The starting design was a 113-residue nanobody set against the small ribosomal subunit protein bS16 from the Terrabacteria group.

Target sequence: MAVKLRLKRIGGRQKPFYRIVAADSRSPRDGKFIEMIGTYNPVKGKDEINIDEEKALKWLNNGAEVTDTVRNIFSRKGIMEKYANSKTKASKKEVKKD

Starting design: QVQLQESGGGLVQAGGSLRLSCAASGNISIDLLMGWYRQAPGKEREFVAAIFLNGGTLYADSVKGRFTISRDNAKNTVYLQMNSLKPEDTAVYYCASDDGDYWGQGTQVTVSS

Residues are numbered sequentially along each chain, without an antibody numbering scheme. All structures and binding effects described here were predicted by a model, and none was measured in an experiment.

CDR2 supplied much of the starting interface. Its F52 rested against target L7, Y18, Y40 and P42, while L53 and N54 leaned on target P16, and G56 made a backbone-to-backbone hydrogen bond with target P42. Binder L58 lay along the target's helical T69, N72, I73 and R76, and the backbone of binder Y59 bonded to target N72. Framework Y37 and F47 met target D68, and CDR1's L33 touched target T69. Three binder aspartates added polar contacts: D31 with target R9, D98 with target R29, and D99 with target T67 and T69. This was the first working design, the best so far, on which each round was built.

Round 1 combined F52→M, G55→R, G56→F and L58→D. F52 had covered the target's hydrophobic patch around Y18, G55 and G56 had adjoined target P42, and L58 had lain on the helix. The variant was predicted to bind far less avidly than the working design, and it could not be placed reliably on the target. Losing two hydrophobic contacts while crowding two glycine positions was a plausible cause, though no substitution could be singled out.

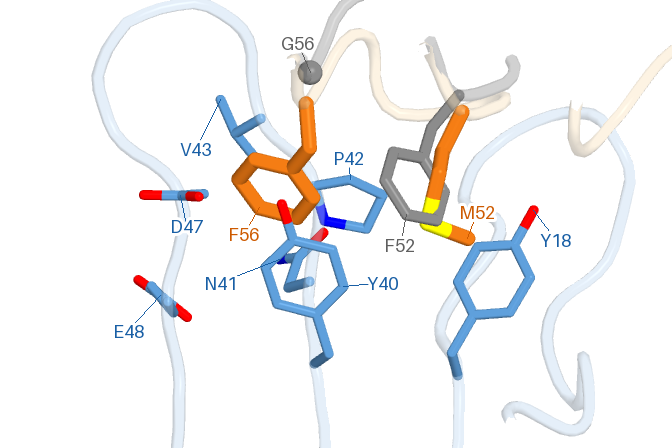
F52→M and G56→F overlaid on the earlier pose near target Y18, Y40 and P42, with old side chains gray, new ones orange and target residues blue. Each close-up shows one of several predicted models, with close polar atoms joined by dashes; only those that persist from model to model count as bonds in the text.

Round 2 introduced I30→Q, G56→D, Y59→L and D99→T. I30 had no lasting contact, the backbones of G56 and Y59 had bonded to target P42 and N72, and D99 to target T67 and T69. Modelled binding was severely impaired, with no trustworthy pose. Three hydrogen-bonding positions had changed together, so the cause remained unresolved.

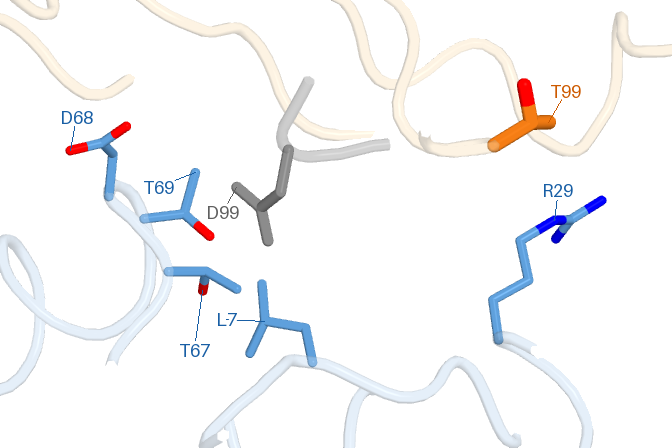
D99→T overlaid on the earlier pose beside target T67, D68 and T69.

Round 3 tried F52→R, G55→S, L58→W and Y59→F, again changing the residues on the target's hydrophobic patch, beside its P42 loop and along its helix. The predicted strength of binding shrank, and the pose was uncertain. A charged arginine may have suited the greasy patch poorly, although the other substitutions could also have contributed.

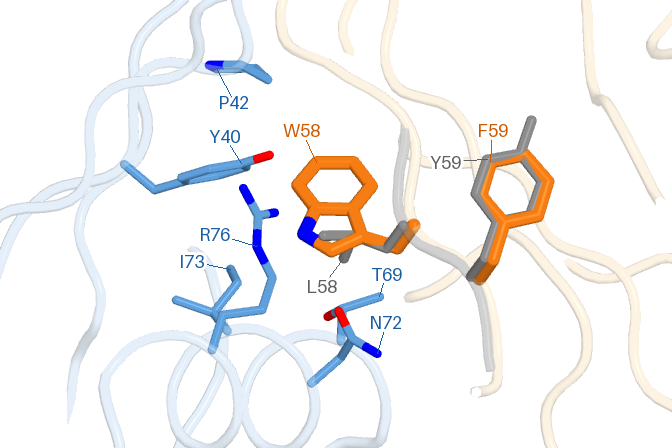
L58→W and Y59→F overlaid on the earlier pose near target T69, N72, I73 and R76.

Round 4 made S29→D, L32→D, L33→V and N54→S. S29 and L32 had no steady partners, L33 had touched target T69, and N54 target P16. With these installed, the design was predicted to be a superior binder, and it became the working design.

Binder D29 formed a salt bridge with target R13, while D32 paired with target R9 and hydrogen-bonded to target Y18. V33 rested on that same tyrosine, and S54 kept the P16 contact while bonding to the backbone of target P42. Binder D98 lost its bridge to target R29, and D99 its hold on target T67. Putting acids on previously idle positions facing arginines probably helped, but the credit belonged to the set.

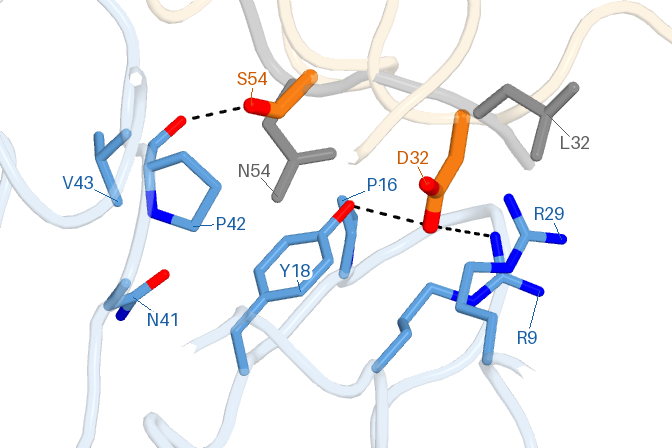
N54→S and L32→D with target R9, P16, Y18, R29 and P42.

Round 5 paired L53→Y with D98→G. By then L53 lay against target R13, and D98 only grazed target L7 and T69. The computed affinity moved upward, and both substitutions were carried forward. Y53 spread across target Q14 and P16, and the G98 backbone bonded to target R29. Binder G56 regained its bond to target P42 and D99 bonded to target T67 and T69, while D32 and V33 eased away from packing against target Y18. A broader ring and a more flexible CDR3 may each have helped.

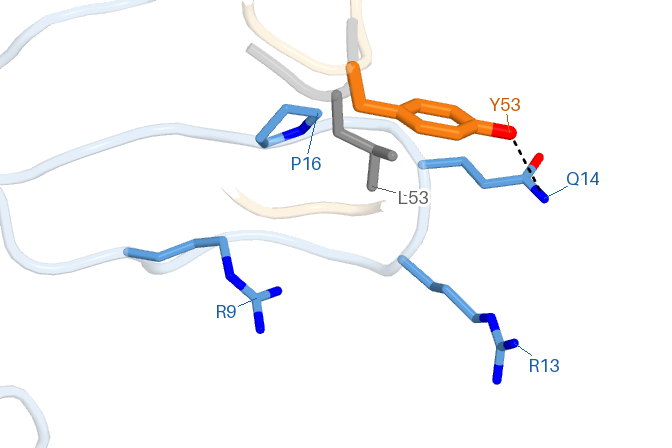
L53→Y with target R9, R13, Q14 and P16.

Round 6 tested G55→Q alone, at a glycine that just brushed target P42 and K44. Predicted binding came out much weaker than for the working design. Q55 reached target K44 and binder L58 met target R76, but the G56 backbone bond to target P42 disappeared, as did a salt bridge between binder D32 and target R29. Glycine can adopt backbone angles that other residues resist, and this turn probably needed them.

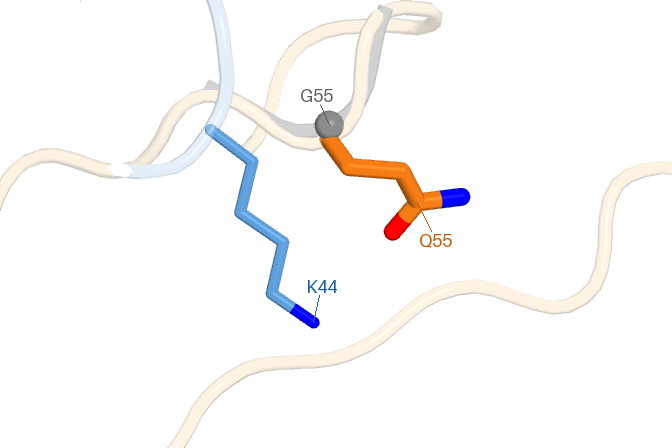
G55→Q beside target K44.

Round 7 made S54→Y, replacing the serine that touched target P16 and bonded to the P42 backbone. The variant was expected to bind less avidly than the working design. The tyrosine lay on target Q14 and P16 and made bonds to the backbones of target Q14 and K44, but none to P42. Its extra contacts apparently did not make up for the close fit of the smaller serine.

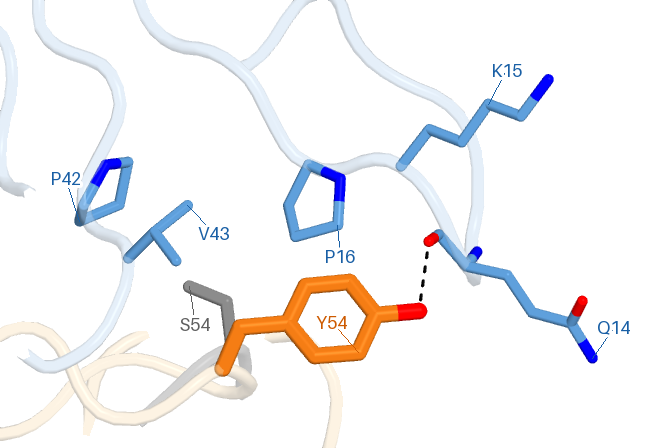
S54→Y with target Q14, K15, P16, P42 and V43.

Round 8 changed D31→H, at a residue now resting on target R13. Predicted binding was improved, and this became the working design. The histidine itself made no lasting contact. Instead, binder I28 settled on target R13, the D29 backbone bonded to target R9, and D32 packed against R9, while D99 lost its bond to target T67. The benefit therefore seemed indirect, perhaps a reseating of CDR1.

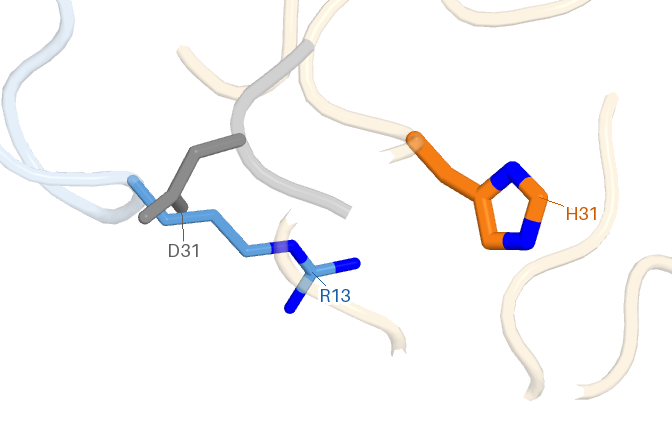
D31→H near target R13, with the old binder overlaid on the new pose.

Round 9 combined V33→P, S54→D, G55→W and T57→R. S54 had held target P16 and P42, while the others had only skimmed the target, V33 at Y18 and R29, G55 at P42 and K44, and T57 at Y40 and R76. The computed strength of binding shrank sharply, and no dependable pose emerged. Replacing G55 may have sufficed, given round 6.

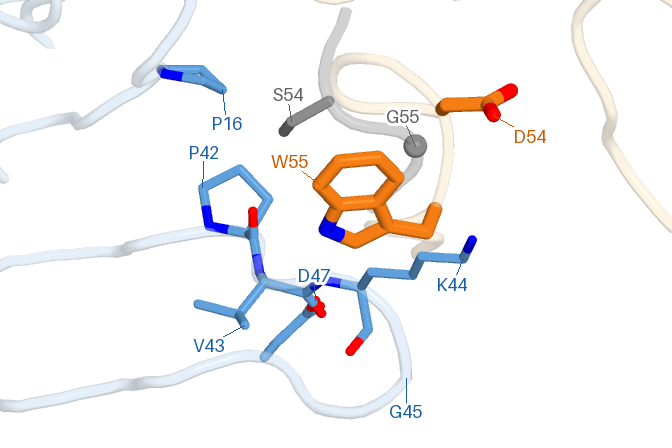
G55→W and S54→D near target P16, P42, V43 and K44.

Round 10 made only V33→T, at the valine lightly touching target Y18 and R29. The model predicted a far inferior binder and could not settle on a pose. Threonine resembles valine with one methyl exchanged for a hydroxyl, so the position may need to be nonpolar, as the original leucine also was. The sparse contacts did not explain so large an effect.

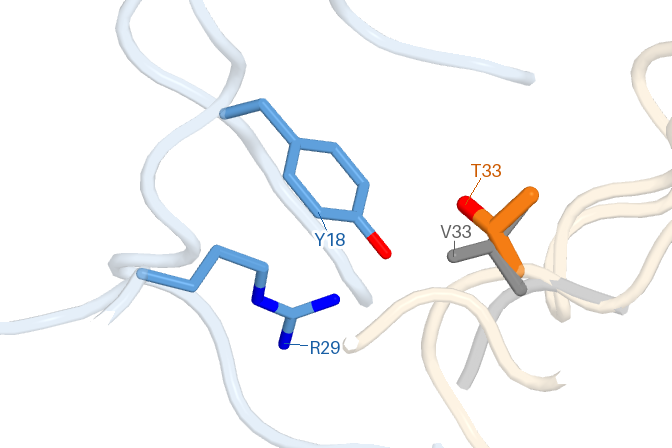
V33→T overlaid on the earlier pose near target Y18 and R29.

Round 11 tried I30→S, where the isoleucine had no steady partner. The predicted affinity did not move appreciably, and the working design kept I30. Serine found no partner either, which suggested that this side chain mattered little to the interface.

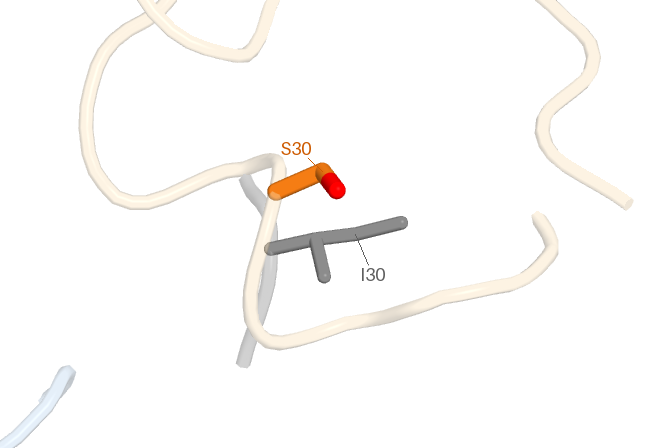
I30→S, with no target residue close enough to be drawn.

Round 12 made D29→E, lengthening an acid that held target R9 through a salt bridge and a backbone hydrogen bond. Modelled binding came out about equal to that of the working design, which retained D29. Glutamate kept both interactions, and binder F47 picked up target N72. Either acid could apparently reach the long, flexible arginine.

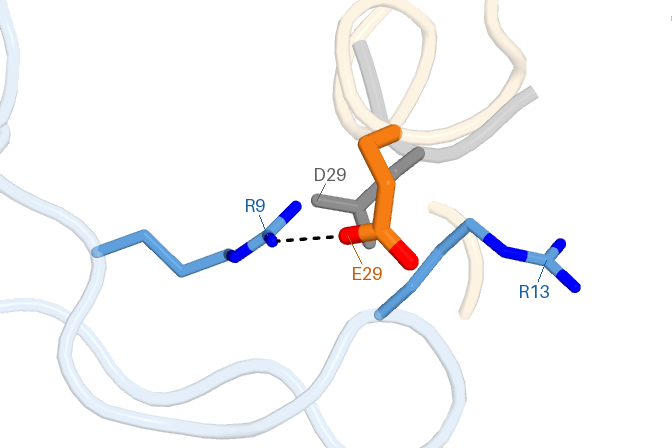
D29→E with target R9 and R13.

Round 13 brought together I28→M, G55→N, G56→Y and Y59→D. I28 had rested on target R13, G55 had brushed the P42 loop, and the G56 and Y59 backbones had bonded to target P42 and N72. The variant was expected to bind far less avidly, and its placement was unreliable. Distortion of the glycine turn was again a likely contributor.

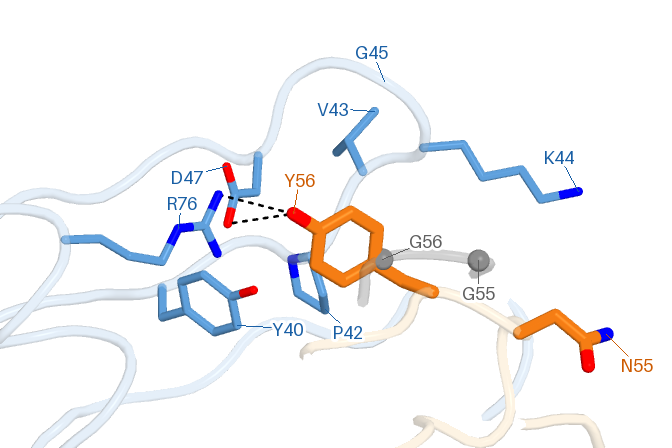
G56→Y and G55→N near target Y40, P42, V43 and K44.

Round 14 paired F52→Y with G98→L. F52 had covered target L7, Y18, Y40 and P42, and G98 had made slight contact with target R29. Computed binding was greatly impaired, without a credible pose. A hydroxyl in the hydrophobic patch or added bulk in CDR3 could each have been responsible.

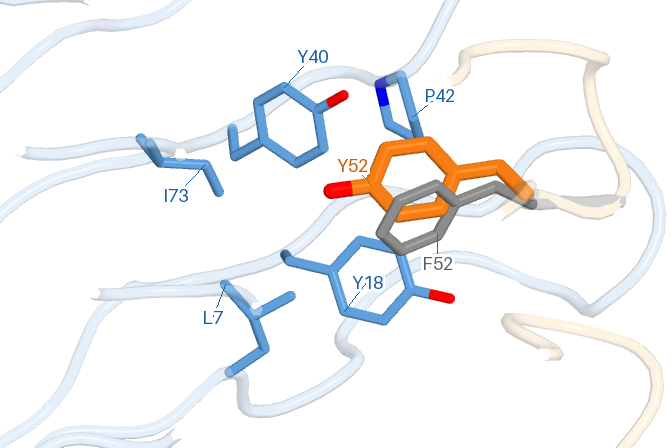
F52→Y overlaid on the earlier pose among target L7, Y18, Y40, P42 and I73.

Round 15 introduced Y53→A, S54→F, T57→S and Y59→R. Y53 had spanned target R13, Q14 and P16, S54 had held P16 and P42, T57 had skimmed Y40 and R76, and the Y59 backbone had bonded to N72. The predicted strength of binding fell steeply. A53 scarcely reached target P16, F54 met only target Q14, and S57 had no steady contact. R59 kept the backbone bond, and binder D29 gained a bridge to target R13. The lost grip around target P16 and P42 seemed the likeliest cause.

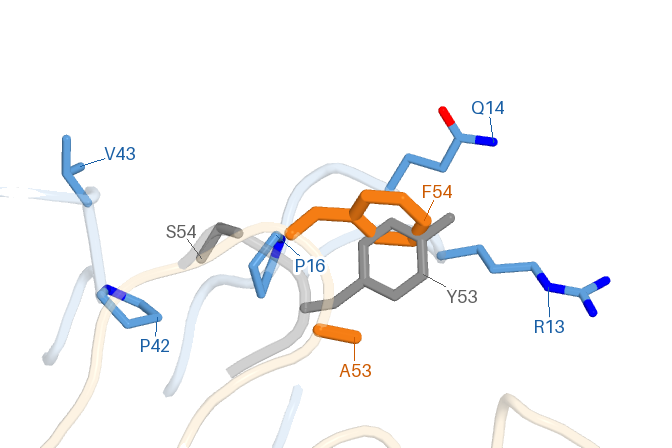
S54→F and Y53→A with target R13, Q14, P16 and P42.

Round 16 made D29→S, Y59→W, D99→L and D101→K. The old residues had engaged target R9, N72 and T69 and grazed target R29, respectively. The result was predicted to be a much poorer binder, with no well-defined pose. Removing three acids and adding a lysine probably clashed with the arginine-rich target surface.

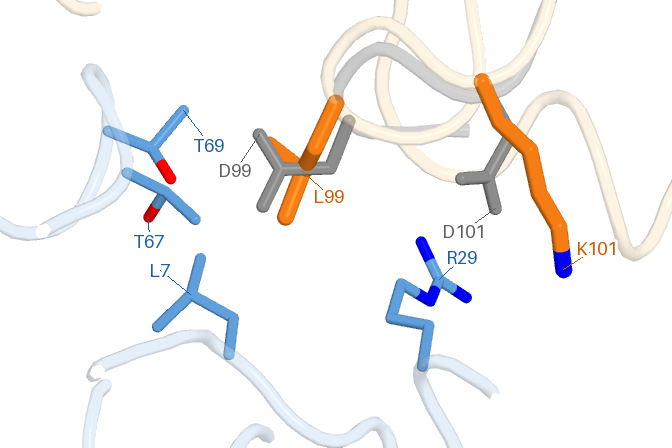
D99→L and D101→K overlaid on the earlier pose near target R29, T67 and T69.

Round 17 tried V33→W, A50→Y, F52→W and L58→Y. V33 and A50 had lightly touched target Y18, R29 and T69 between them, F52 had covered the hydrophobic patch, and L58 had lain on target T69, N72 and I73. The modelled affinity moved far downward, and the pose was unresolved. Four enlarged side chains may have overfilled the interface.

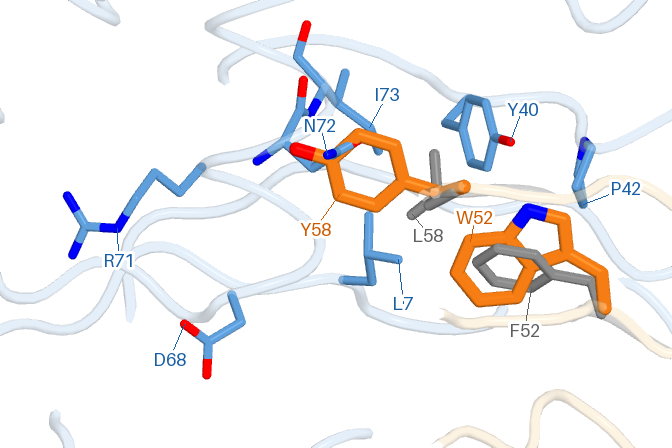
F52→W and L58→Y overlaid on the earlier pose near target L7, Y40, P42, N72 and I73.

Round 18 combined G98→L and D99→N. G98 had grazed target R29, and D99 had rested on and bonded to target T69. Predicted binding came out far weaker. L98 only brushed T69, and N99 turned to target R29 through a backbone bond. In CDR1, D29 lost its backbone bond to target R9 and D32 its bridge to R29, suggesting that the disturbance had spread. G98→L was shared with round 14 but was never tested alone.

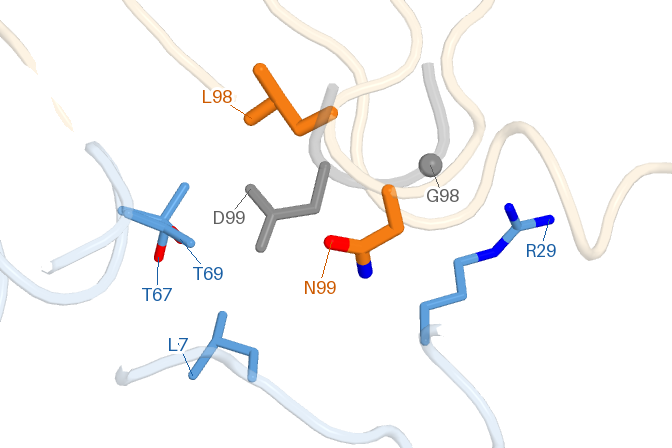
D99→N and G98→L with target L7, R29, T67 and T69.

Round 19 made D32→K, reversing the charge of a residue that bridged target R9 and R29 and hydrogen-bonded to target Y18. The variant was expected to bind far less avidly than the working design. Lysine held no steady contact, binder I28 and Y53 came off target R13, and the D29 backbone bond to target R9 vanished. Repulsion from the two arginines probably unseated the loop.

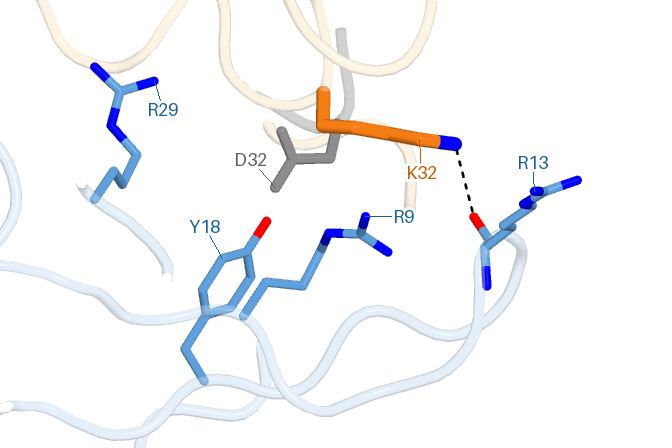
D32→K with target R9, R13, Y18 and R29.

The best design overall was thus the one from round 8, carrying S29→D, D31→H, L32→D, L33→V, L53→Y, N54→S and D98→G. It was predicted to bind far better than the start, with a confidently modelled interface.

Final design: QVQLQESGGGLVQAGGSLRLSCAASGNIDIHDVMGWYRQAPGKEREFVAAIFYSGGTLYADSVKGRFTISRDNAKNTVYLQMNSLKPEDTAVYYCASGDGDYWGQGTQVTVSS

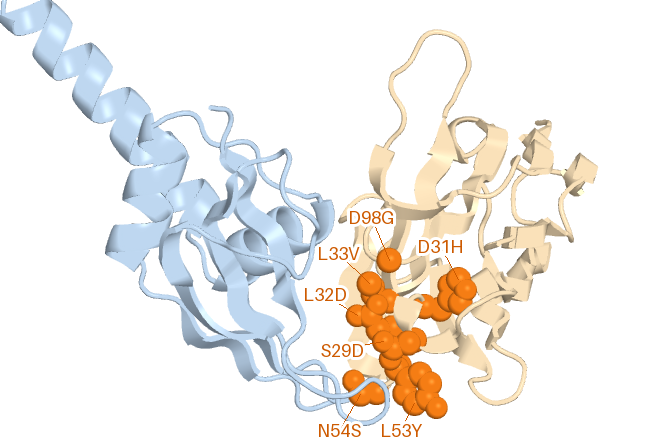
The whole final complex, with the target pale blue, the binder pale orange and the side chains that differ from the start as orange spheres.

The predictions favored a binder that met the target's arginines with acids: aspartate at binder position 32 between target R9 and R29, and aspartate or glutamate at 29 facing R9. They also favored hydrophobic cover, with F52 on target L7, Y18, Y40 and P42, Y53 across target R13, Q14 and P16, and L58 on the helix, though these positions were only ever changed in combination. Next to target P42, small residues fared best, namely serine at 54 and glycines at 55 and 56. Binder I28 on target R13, Y37 and F47 on target D68, the Y59 backbone at target N72 and D99 at target T69 completed the interface. Histidine was preferred to aspartate at 31, apparently indirectly, and position 30 tolerated serine.

The predictions argued against positive charge at binder position 32, a polar threonine in place of V33, a large ring at 54 and loss of the glycine at 55. Less certainly, they also disfavored bulk at 98, removing the acid at 99, and crowding the hydrophobic contacts with larger aromatics.